# A helical minibinder against a bacterial N-acetyltransferase

The site on this bacterial N-acetyltransferase poses a problem of mixed chemistry. Its strands present charged, polar and aromatic side chains close together, while neighbouring loops offer hydrophobic ones. A binder must cover the nonpolar surface without stranding polar groups that would otherwise be satisfied by water.

Target sequence: MSSDEITITNNPEKGRYETTVDGKLALLEYRDAGGQRYYTHTEVPPALEGRGIGSRLACAALDEAQAQQLSIVPLCPFVRSYIDRHPEYKPLVKF

Starting binder sequence: DNPEAEEAARRLVLFLSILLKEHPERGGRAMIRVLREIAREDPEYRDLAEYTIRLVRRFVRTGEKRDFYMASRYLYAIMRGRAQR

Backbone model:
């Protein structure tokens, strides 16, 4: 039995990375504008807090941005803090 | 990089944010007017500008401080991103 049942997908129609855990949606929203990807909002339901789901969302989003060499703007405080702790993503940051 | 445009954006956002905080209805109309003009003139920023308008409206309706800070931050980011093109 795998303990890792979390699958994070990019839903470009809704502009968000998302996962459903225990029937509850956690997400990291983004909007593309002016050639940059703006990470705007991170939401993890309170029942899912403390399980690292927000960090998994940020990791998935930023790994994809790095792989695609996207220019990014971390408006969301959670993503900004994540980048502070993981400086390998800093070269992607526009501002 | 245009430092004069960035300084102008900073001053405008500060003014609009103070107005929004002190006079939510008047400040909301003023900030939305700027955002609507951006959405009309600049299709690349239309979706982000419209998203920001919704935050301003929610702040005016509810007084939620998170919406105030997010709206101010997003407006500044929009203006800065546009100035750097």
């Amino acid at each position: 039995m795998s303990s890792d049942e979390i699958t994070i997908t990019n839903n470009p129609e809704k502009g968000r990375y998302e996962t459903t855990v225990d029937g509850k949606l956690a997400l990291l929203e983004y909007r593309d504008a002016g050639g940059q990807r703006y990470y705007t909002h991170t939401e993890v339901p309170p029942a899912l807090e403390g399980r690292g789901i927000g960090s998994r969302l940020a990791c998935a989003a930023l790994d994809e941005a790095q792989a695609q060499q996207l220019s990014i703007v971390p408006l969301c405080p959670f993503v900004r803090s994540y980048i502070d702790r993981h400086p390998e993503y800093k070269p992607l940051v526009k501002f | 990089d245009n430092p004069e445009a960035e300084e102008a954006a900073r001053r405008l956002v500060l003014f609009l944010s103070i107005l929004l905080k002190e006079h939510p209805e008047r400040g909301g109309r003023a900030m939305i007017r700027v955002l609507r003009e951006i959405a009309r003139e600049d299709p690349e920023y239309r979706d982000l500008a419209e998203y920001t308008i919704r935050l301003v409206r929610r702040f005016v309706r509810t007084g939620e401080k998170r919406d105030f800070y997010m709206a101010s931050r997003y407006l500044y980011a929009i203006m800065r991103g546009r100035a750097q093109r």

The 85-residue binder meets the site with its third and fourth helices. Each candidate is made from the best design so far, the template, and compared with it. All structures and binding effects here are computed from models rather than measured. Target residues are always identified as such, and all others belong to the binder.

## The first and fourth helices

The first candidate changes Leu12 to Phe, at a first-helix position with no steady target contact. This variant is predicted to lose much of its affinity. No reliable bound arrangement emerges, perhaps because the larger ring disturbs the binder's own packing.

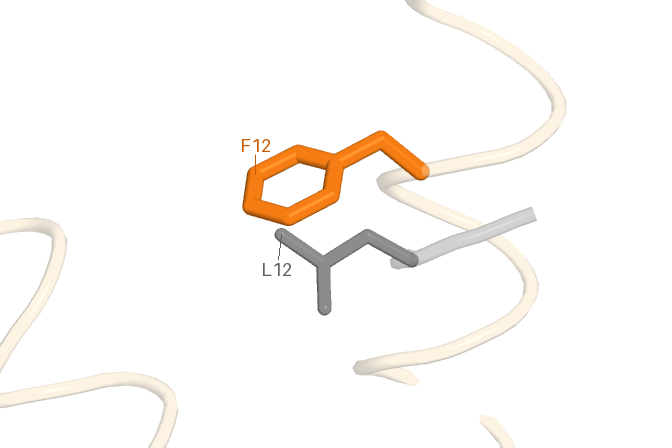
Leu12 to Phe, with the old side chain gray and the new one orange; target residues, blue in these close-ups, are too distant to appear. In every panel, a dashed line is a polar contact in that particular model; a bond that most other predictions lack is treated as absent in the text.

The next candidate pairs Met70 to Arg with Gln84 to Ile, both in the fourth helix. Met70 only grazes the target's Thr40, while Gln84 lies against the target's Lys94 and Phe95. Together the changes may render the binder far more potent, and this becomes the template. Arg70 reaches the target's His41, Ile84 keeps the glutamine's partners, and Arg73 gains contact with the target's Pro77. Longer reach and a more hydrophobic helix end could both help, but their contributions cannot be separated.

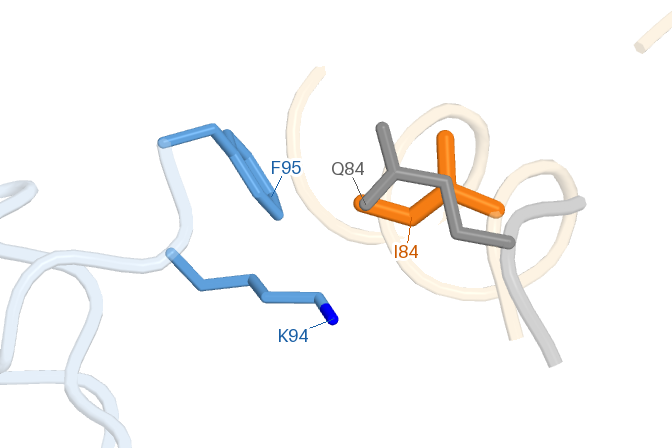
Gln84 to Ile beside the target's Lys94 and Phe95.

Gly81 to Asn adds a side chain where the fourth helix skims the target's Tyr38 and Phe95. The prediction is a large downgrade to binding. Asn81 hydrogen-bonds to the target's Gln36 and Tyr38, but Tyr51 loses its bond to the target's Glu29, and Ala77 leaves the target's Leu75. The added bulk probably unseats the helix.

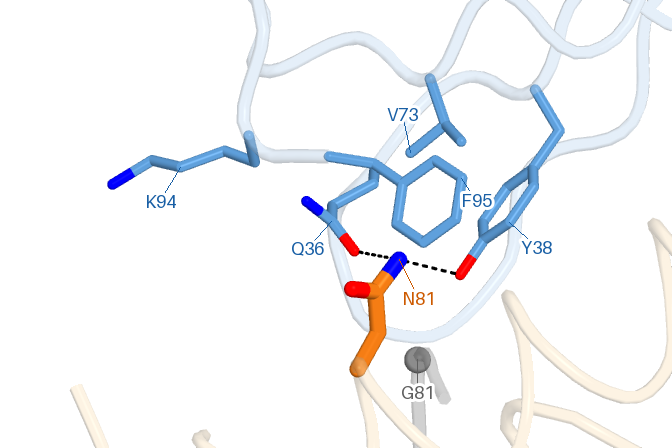
Gly81 to Asn among the target's Gln36, Tyr38 and Phe95.

Tyr74 to Ile replaces a ring that rests on the target's Thr40 and Leu75 and hydrogen-bonds to that threonine's backbone. The expectation is that it strengthens binding, and it joins the template. Ile74 gives up the bond but keeps both packing partners, while Tyr51 gains a hydrogen bond to the target's Thr40. A compact hydrophobic residue may let the neighbouring helix settle closer.

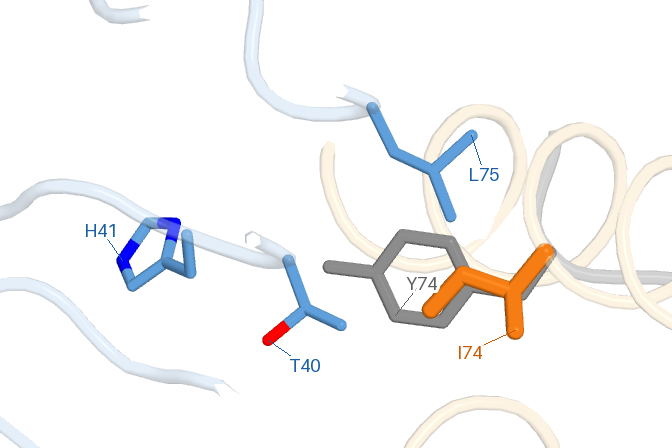
Tyr74 to Ile beside the target's Thr40, His41 and Leu75.

## The fourth helix across the strands and loops

Arg70 to Asn is tried with Ala77 to Glu. In the template, Arg70 forms a salt bridge with the target's Glu29 and touches its His41, while Ala77 sits against the target's Tyr38 and Leu75. The variant suffers a large predicted loss of affinity. The binder shifts, with Asn70 meeting the target's Leu75 and Glu77 retaining only the target's Tyr38. Either the broken salt bridge or a carboxylate on nonpolar surface could be responsible.

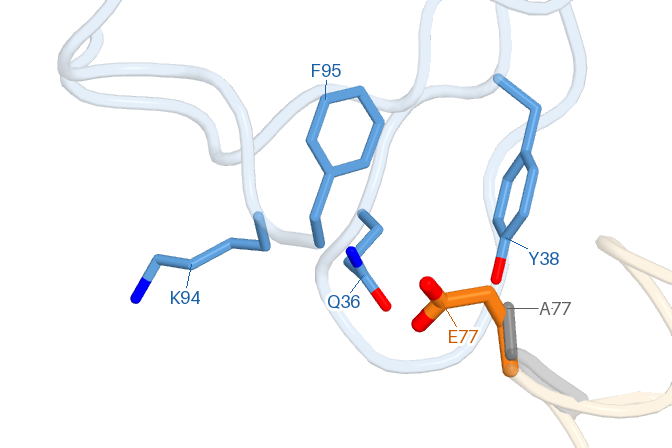
Ala77 to Glu near the target's Tyr38 and Phe95, with the old binder superimposed on the new pose.

Arg70 to Lys keeps a positive charge at the position facing the target's Glu29 and His41. It may leave the binder far less potent than the template. Lys70 bonds to the backbone of the target's Thr40 instead, and Tyr45 loses the target's Tyr38. Charge alone seems insufficient without arginine's reach and broad guanidinium group.

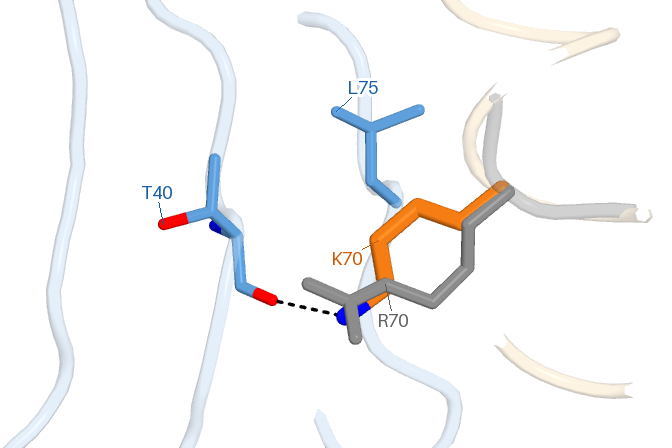
Arg70 to Lys near the target's Thr40 and Leu75, with the old binder superimposed on the new pose.

Arg54 to Gln removes a third-helix charge near the target's similarly charged Arg31, while Arg70 to Pro replaces the partner of the target's Glu29. The pair amounts to a severe downgrade in modelled binding. Neither new residue holds a steady contact. Proline removes the salt bridge and may distort the helix, though the change at 54 could also contribute.

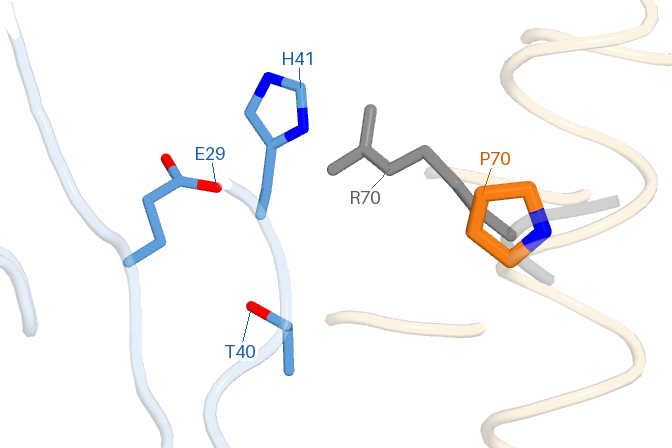
Arg70 to Pro near the target's Glu29, Thr40 and His41.

Arg73 to Gln shortens a side chain lying across the target's Leu75 and Pro77. It is expected to weaken binding greatly. The model finds no dependable placement, which suggests that arginine's long, flexible chain matters here.

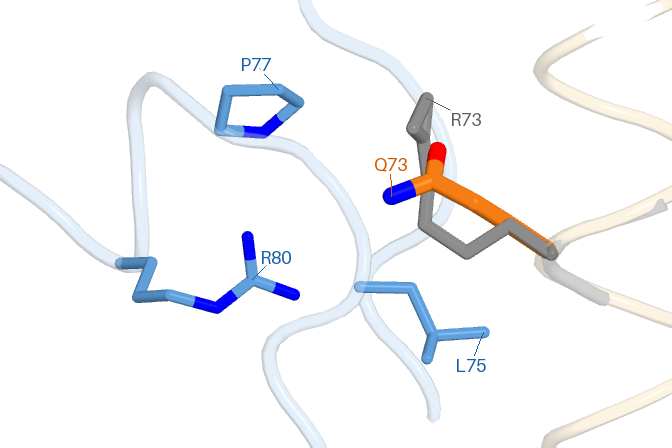
Arg73 to Gln near the target's Leu75, Pro77 and Arg80, with the variant superimposed on the earlier pose.

Gly81 to His puts a ring where glycine lightly brushes the target's Tyr38 and Phe95. This variant's predicted affinity falls sharply. His81 packs against and hydrogen-bonds to the target's Gln36, but Tyr45 loses its hold on the target's Tyr38. As with asparagine, the new bond apparently cannot repay the crowding.

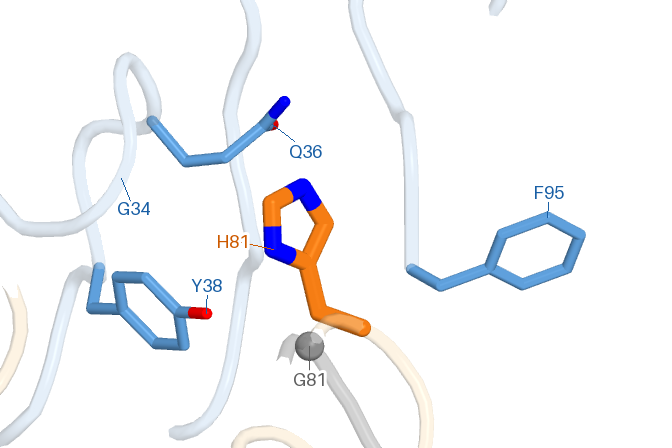
Gly81 to His among the target's Gly34, Gln36, Tyr38 and Phe95.

## The two helices along the strands

Tyr45 to Arg is combined with Arg66 to Ala. Tyr45, in the third helix, covers the target's Ala33, Gly34 and Tyr38, hydrogen-bonding to the last; Arg66, in the fourth, has only a glancing contact with the target's His41. The changes may make the binder much less potent. No credible complex is obtained. Losing the well-seated ring is the likelier cause, although neither change is tested alone.

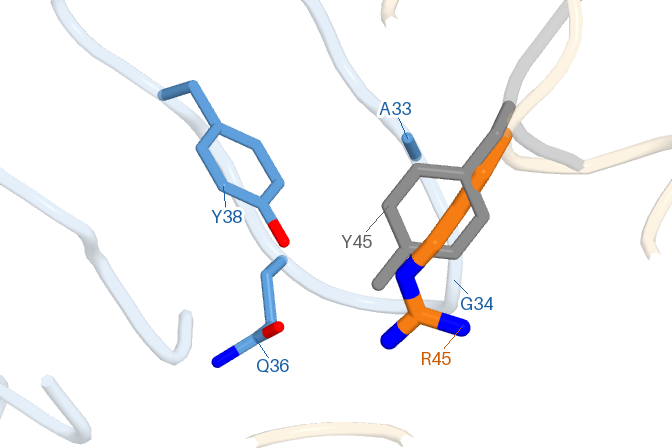
Tyr45 to Arg near the target's Ala33, Gly34, Gln36 and Tyr38.

Arg54 to Gln returns with Arg66 to Tyr, replacing arginines near the target's Arg31 and His41, respectively. The computed result is a large downgrade to binding. Gln54 makes no steady contact, whereas Tyr66 bonds to the target's His41 and packs against it and the target's Pro77. Tyr45 meanwhile loses the target's Tyr38, so the gain at one edge may come at the other's expense.

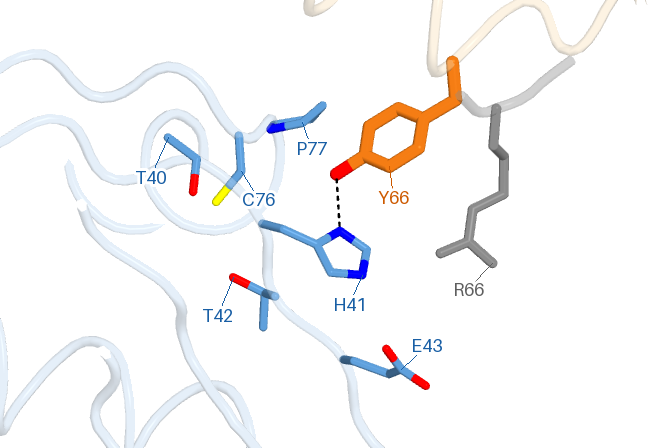
Arg66 to Tyr beside the target's His41 and Pro77.

Arg54 to Tyr, on its own, removes the like charge beside the target's Arg31. The prediction is that it weakens binding. Tyr54 finds no lasting partner, and Tyr51 loses its contacts with the target's Thr40. Any relief of repulsion seems outweighed by disturbance of this neighbour.

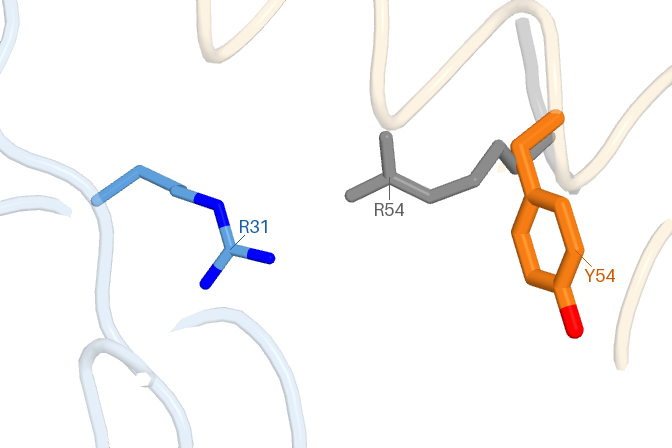
Arg54 to Tyr near the target's Arg31.

Arg70 to Leu places a hydrophobic residue where arginine engages the target's Glu29 and His41. The variant is predicted to lose affinity heavily. Leu70 contacts the target's Leu75 instead, and Tyr45 again parts from the target's Tyr38. Nonpolar packing appears to be no substitute for the salt bridge.

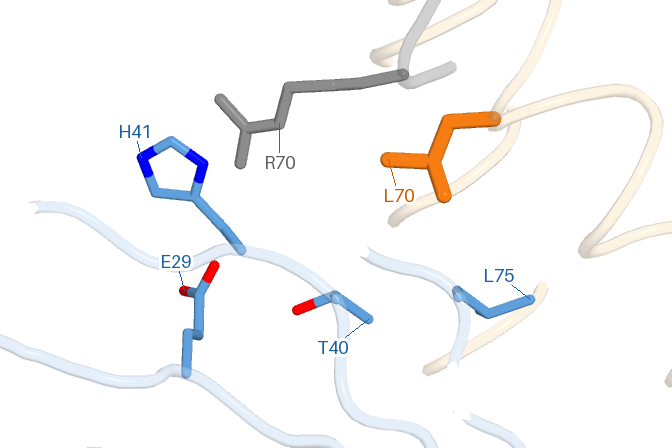
Arg70 to Leu among the target's Glu29, Thr40, His41 and Leu75.

Arg54 to Trp offers the target's Arg31 a large ring in place of a positive charge. It may render the binder less potent. Trp54 forms no steady contact, and Tyr51 again loses its bond to the target's Thr40. Arg54 may help indirectly, by supporting the third helix's position.

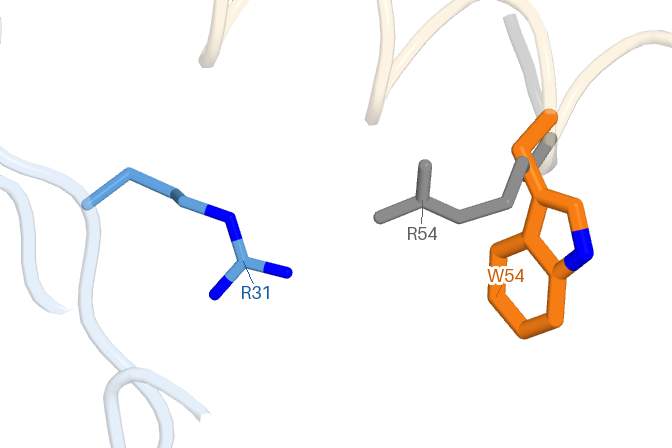
Arg54 to Trp near the target's Arg31.

Asp47 to Lys accompanies Arg54 to Phe. Both original residues lie near the target's Arg31, which Asp47 just brushes. The combination is a major predicted downgrade to binding. The binder has no convincing placement; lysine may repel the target's arginine, adding to the cost of an aromatic residue at 54.

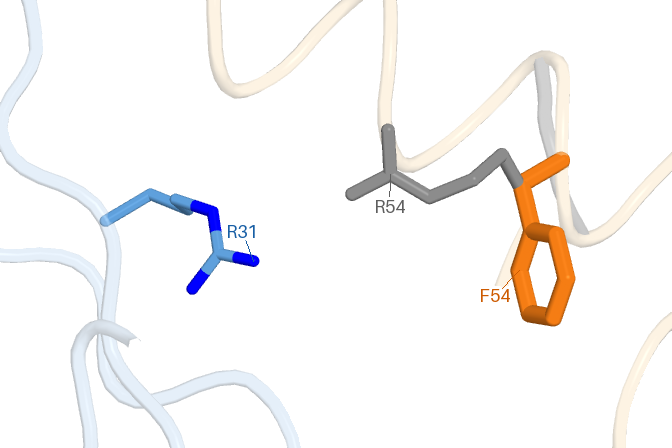
Arg54 to Phe near the target's Arg31, with the variant superimposed on the earlier pose.

## On and behind the binding face

Phe68 to Ala trims a fourth-helix residue with no steady target contact. It is expected to strengthen binding, and the candidate becomes the template. Ala68 likewise stays clear of the target, and Arg73 loses contact with the target's Pro77. The contacts do not explain the gain, though alanine's preference for helices might contribute.

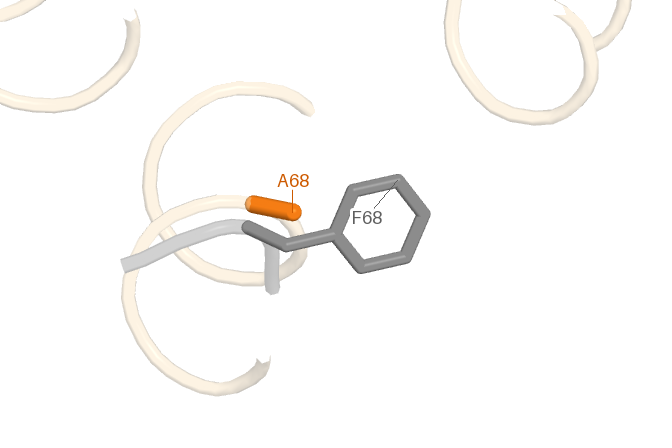
Phe68 to Ala, with no target residue near enough to be drawn.

Asp47 to Ser is paired with Tyr51 to Phe. Asp47 grazes the target's Arg31, while Tyr51 packs against the target's Glu29, Arg31 and Thr40 and hydrogen-bonds to the glutamate and threonine. The variant shows a steep predicted loss of affinity. No trustworthy complex forms. The missing hydroxyl is a plausible cause, but the serine's effect is not isolated.

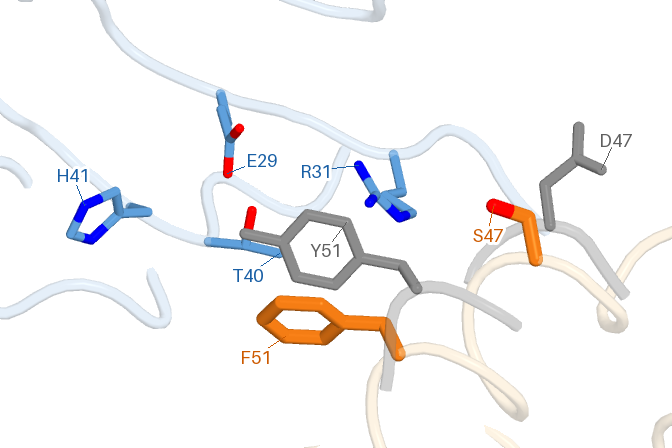
Tyr51 to Phe and Asp47 to Ser near the target's Glu29, Arg31, Thr40 and His41.

Ala77 to Gly removes a methyl group nestled among the target's Tyr38, Leu75 and Phe95. This may leave the binder less potent. Gly77 only skims the two rings, the binder shifts, and Tyr45 and Tyr51 lose their bonds to the target's Tyr38 and Glu29, respectively. The methyl probably fills a small hollow and steadies the helix.

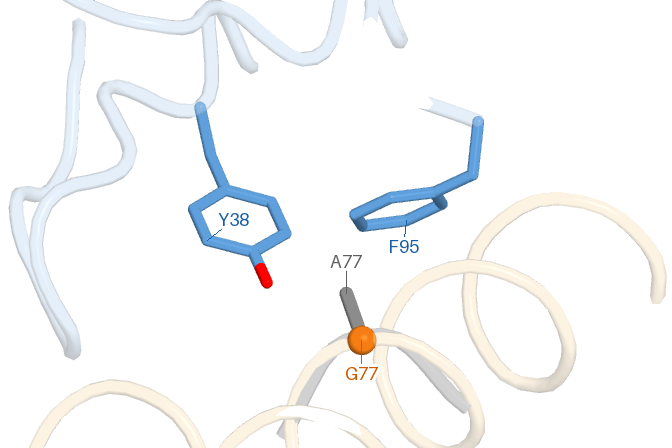
Ala77 to Gly near the target's Tyr38 and Phe95, with the old binder superimposed on the new pose.

Arg73 to Tyr replaces a residue that packs against the target's Leu75 and bonds to its backbone, close to the like charge of the target's Arg80. The modelled effect is a large downgrade to binding. As with glutamine, no reliable pose emerges, suggesting that arginine's fit outweighs the nearby repulsion.

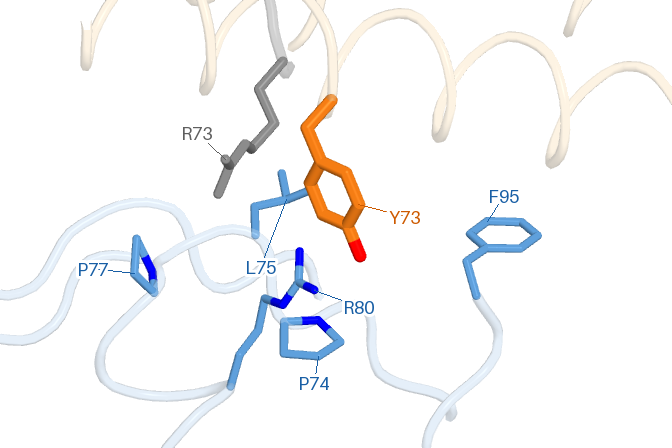
Arg73 to Tyr near the target's Leu75, Pro77 and Arg80.

## The interface as a whole

The best design carries Phe68 to Ala, Met70 to Arg, Tyr74 to Ile and Gln84 to Ile. Its interface is modelled with confidence, and it is predicted to bind far better than the starting binder.

Final binder sequence: DNPEAEEAARRLVLFLSILLKEHPERGGRAMIRVLREIAREDPEYRDLAEYTIRLVRRFVRTGEKRDAYRASRILYAIMRGRAIR

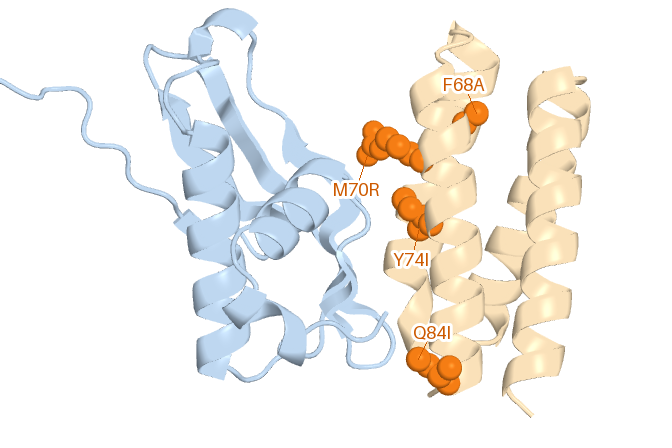
The final complex, with the target pale blue, the binder pale orange and side chains that differ from the start as orange spheres.

The predictions favor a third helix with Tyr45 and Leu48 covering the target's Ala33 and Tyr38, and Tyr51 bonding to the target's Glu29 and Thr40. On the fourth helix, they favor arginine at 70 for the target's Glu29 and His41, and at 73 for the target's Leu75. Compact hydrophobic residues suit the remaining surface: Ile74 against the target's Thr40 and Leu75, Ala77 in its small hollow, and Ile84 with Arg80 against the target's Phe95. Away from the target, Leu12 and Ala68 are preferred.

The predictions disfavor added bulk at 81, aromatic residues at 54, and replacing arginines merely because a like charge lies nearby. Above all, they argue against new contacts gained at the expense of those made by Tyr45 and Tyr51.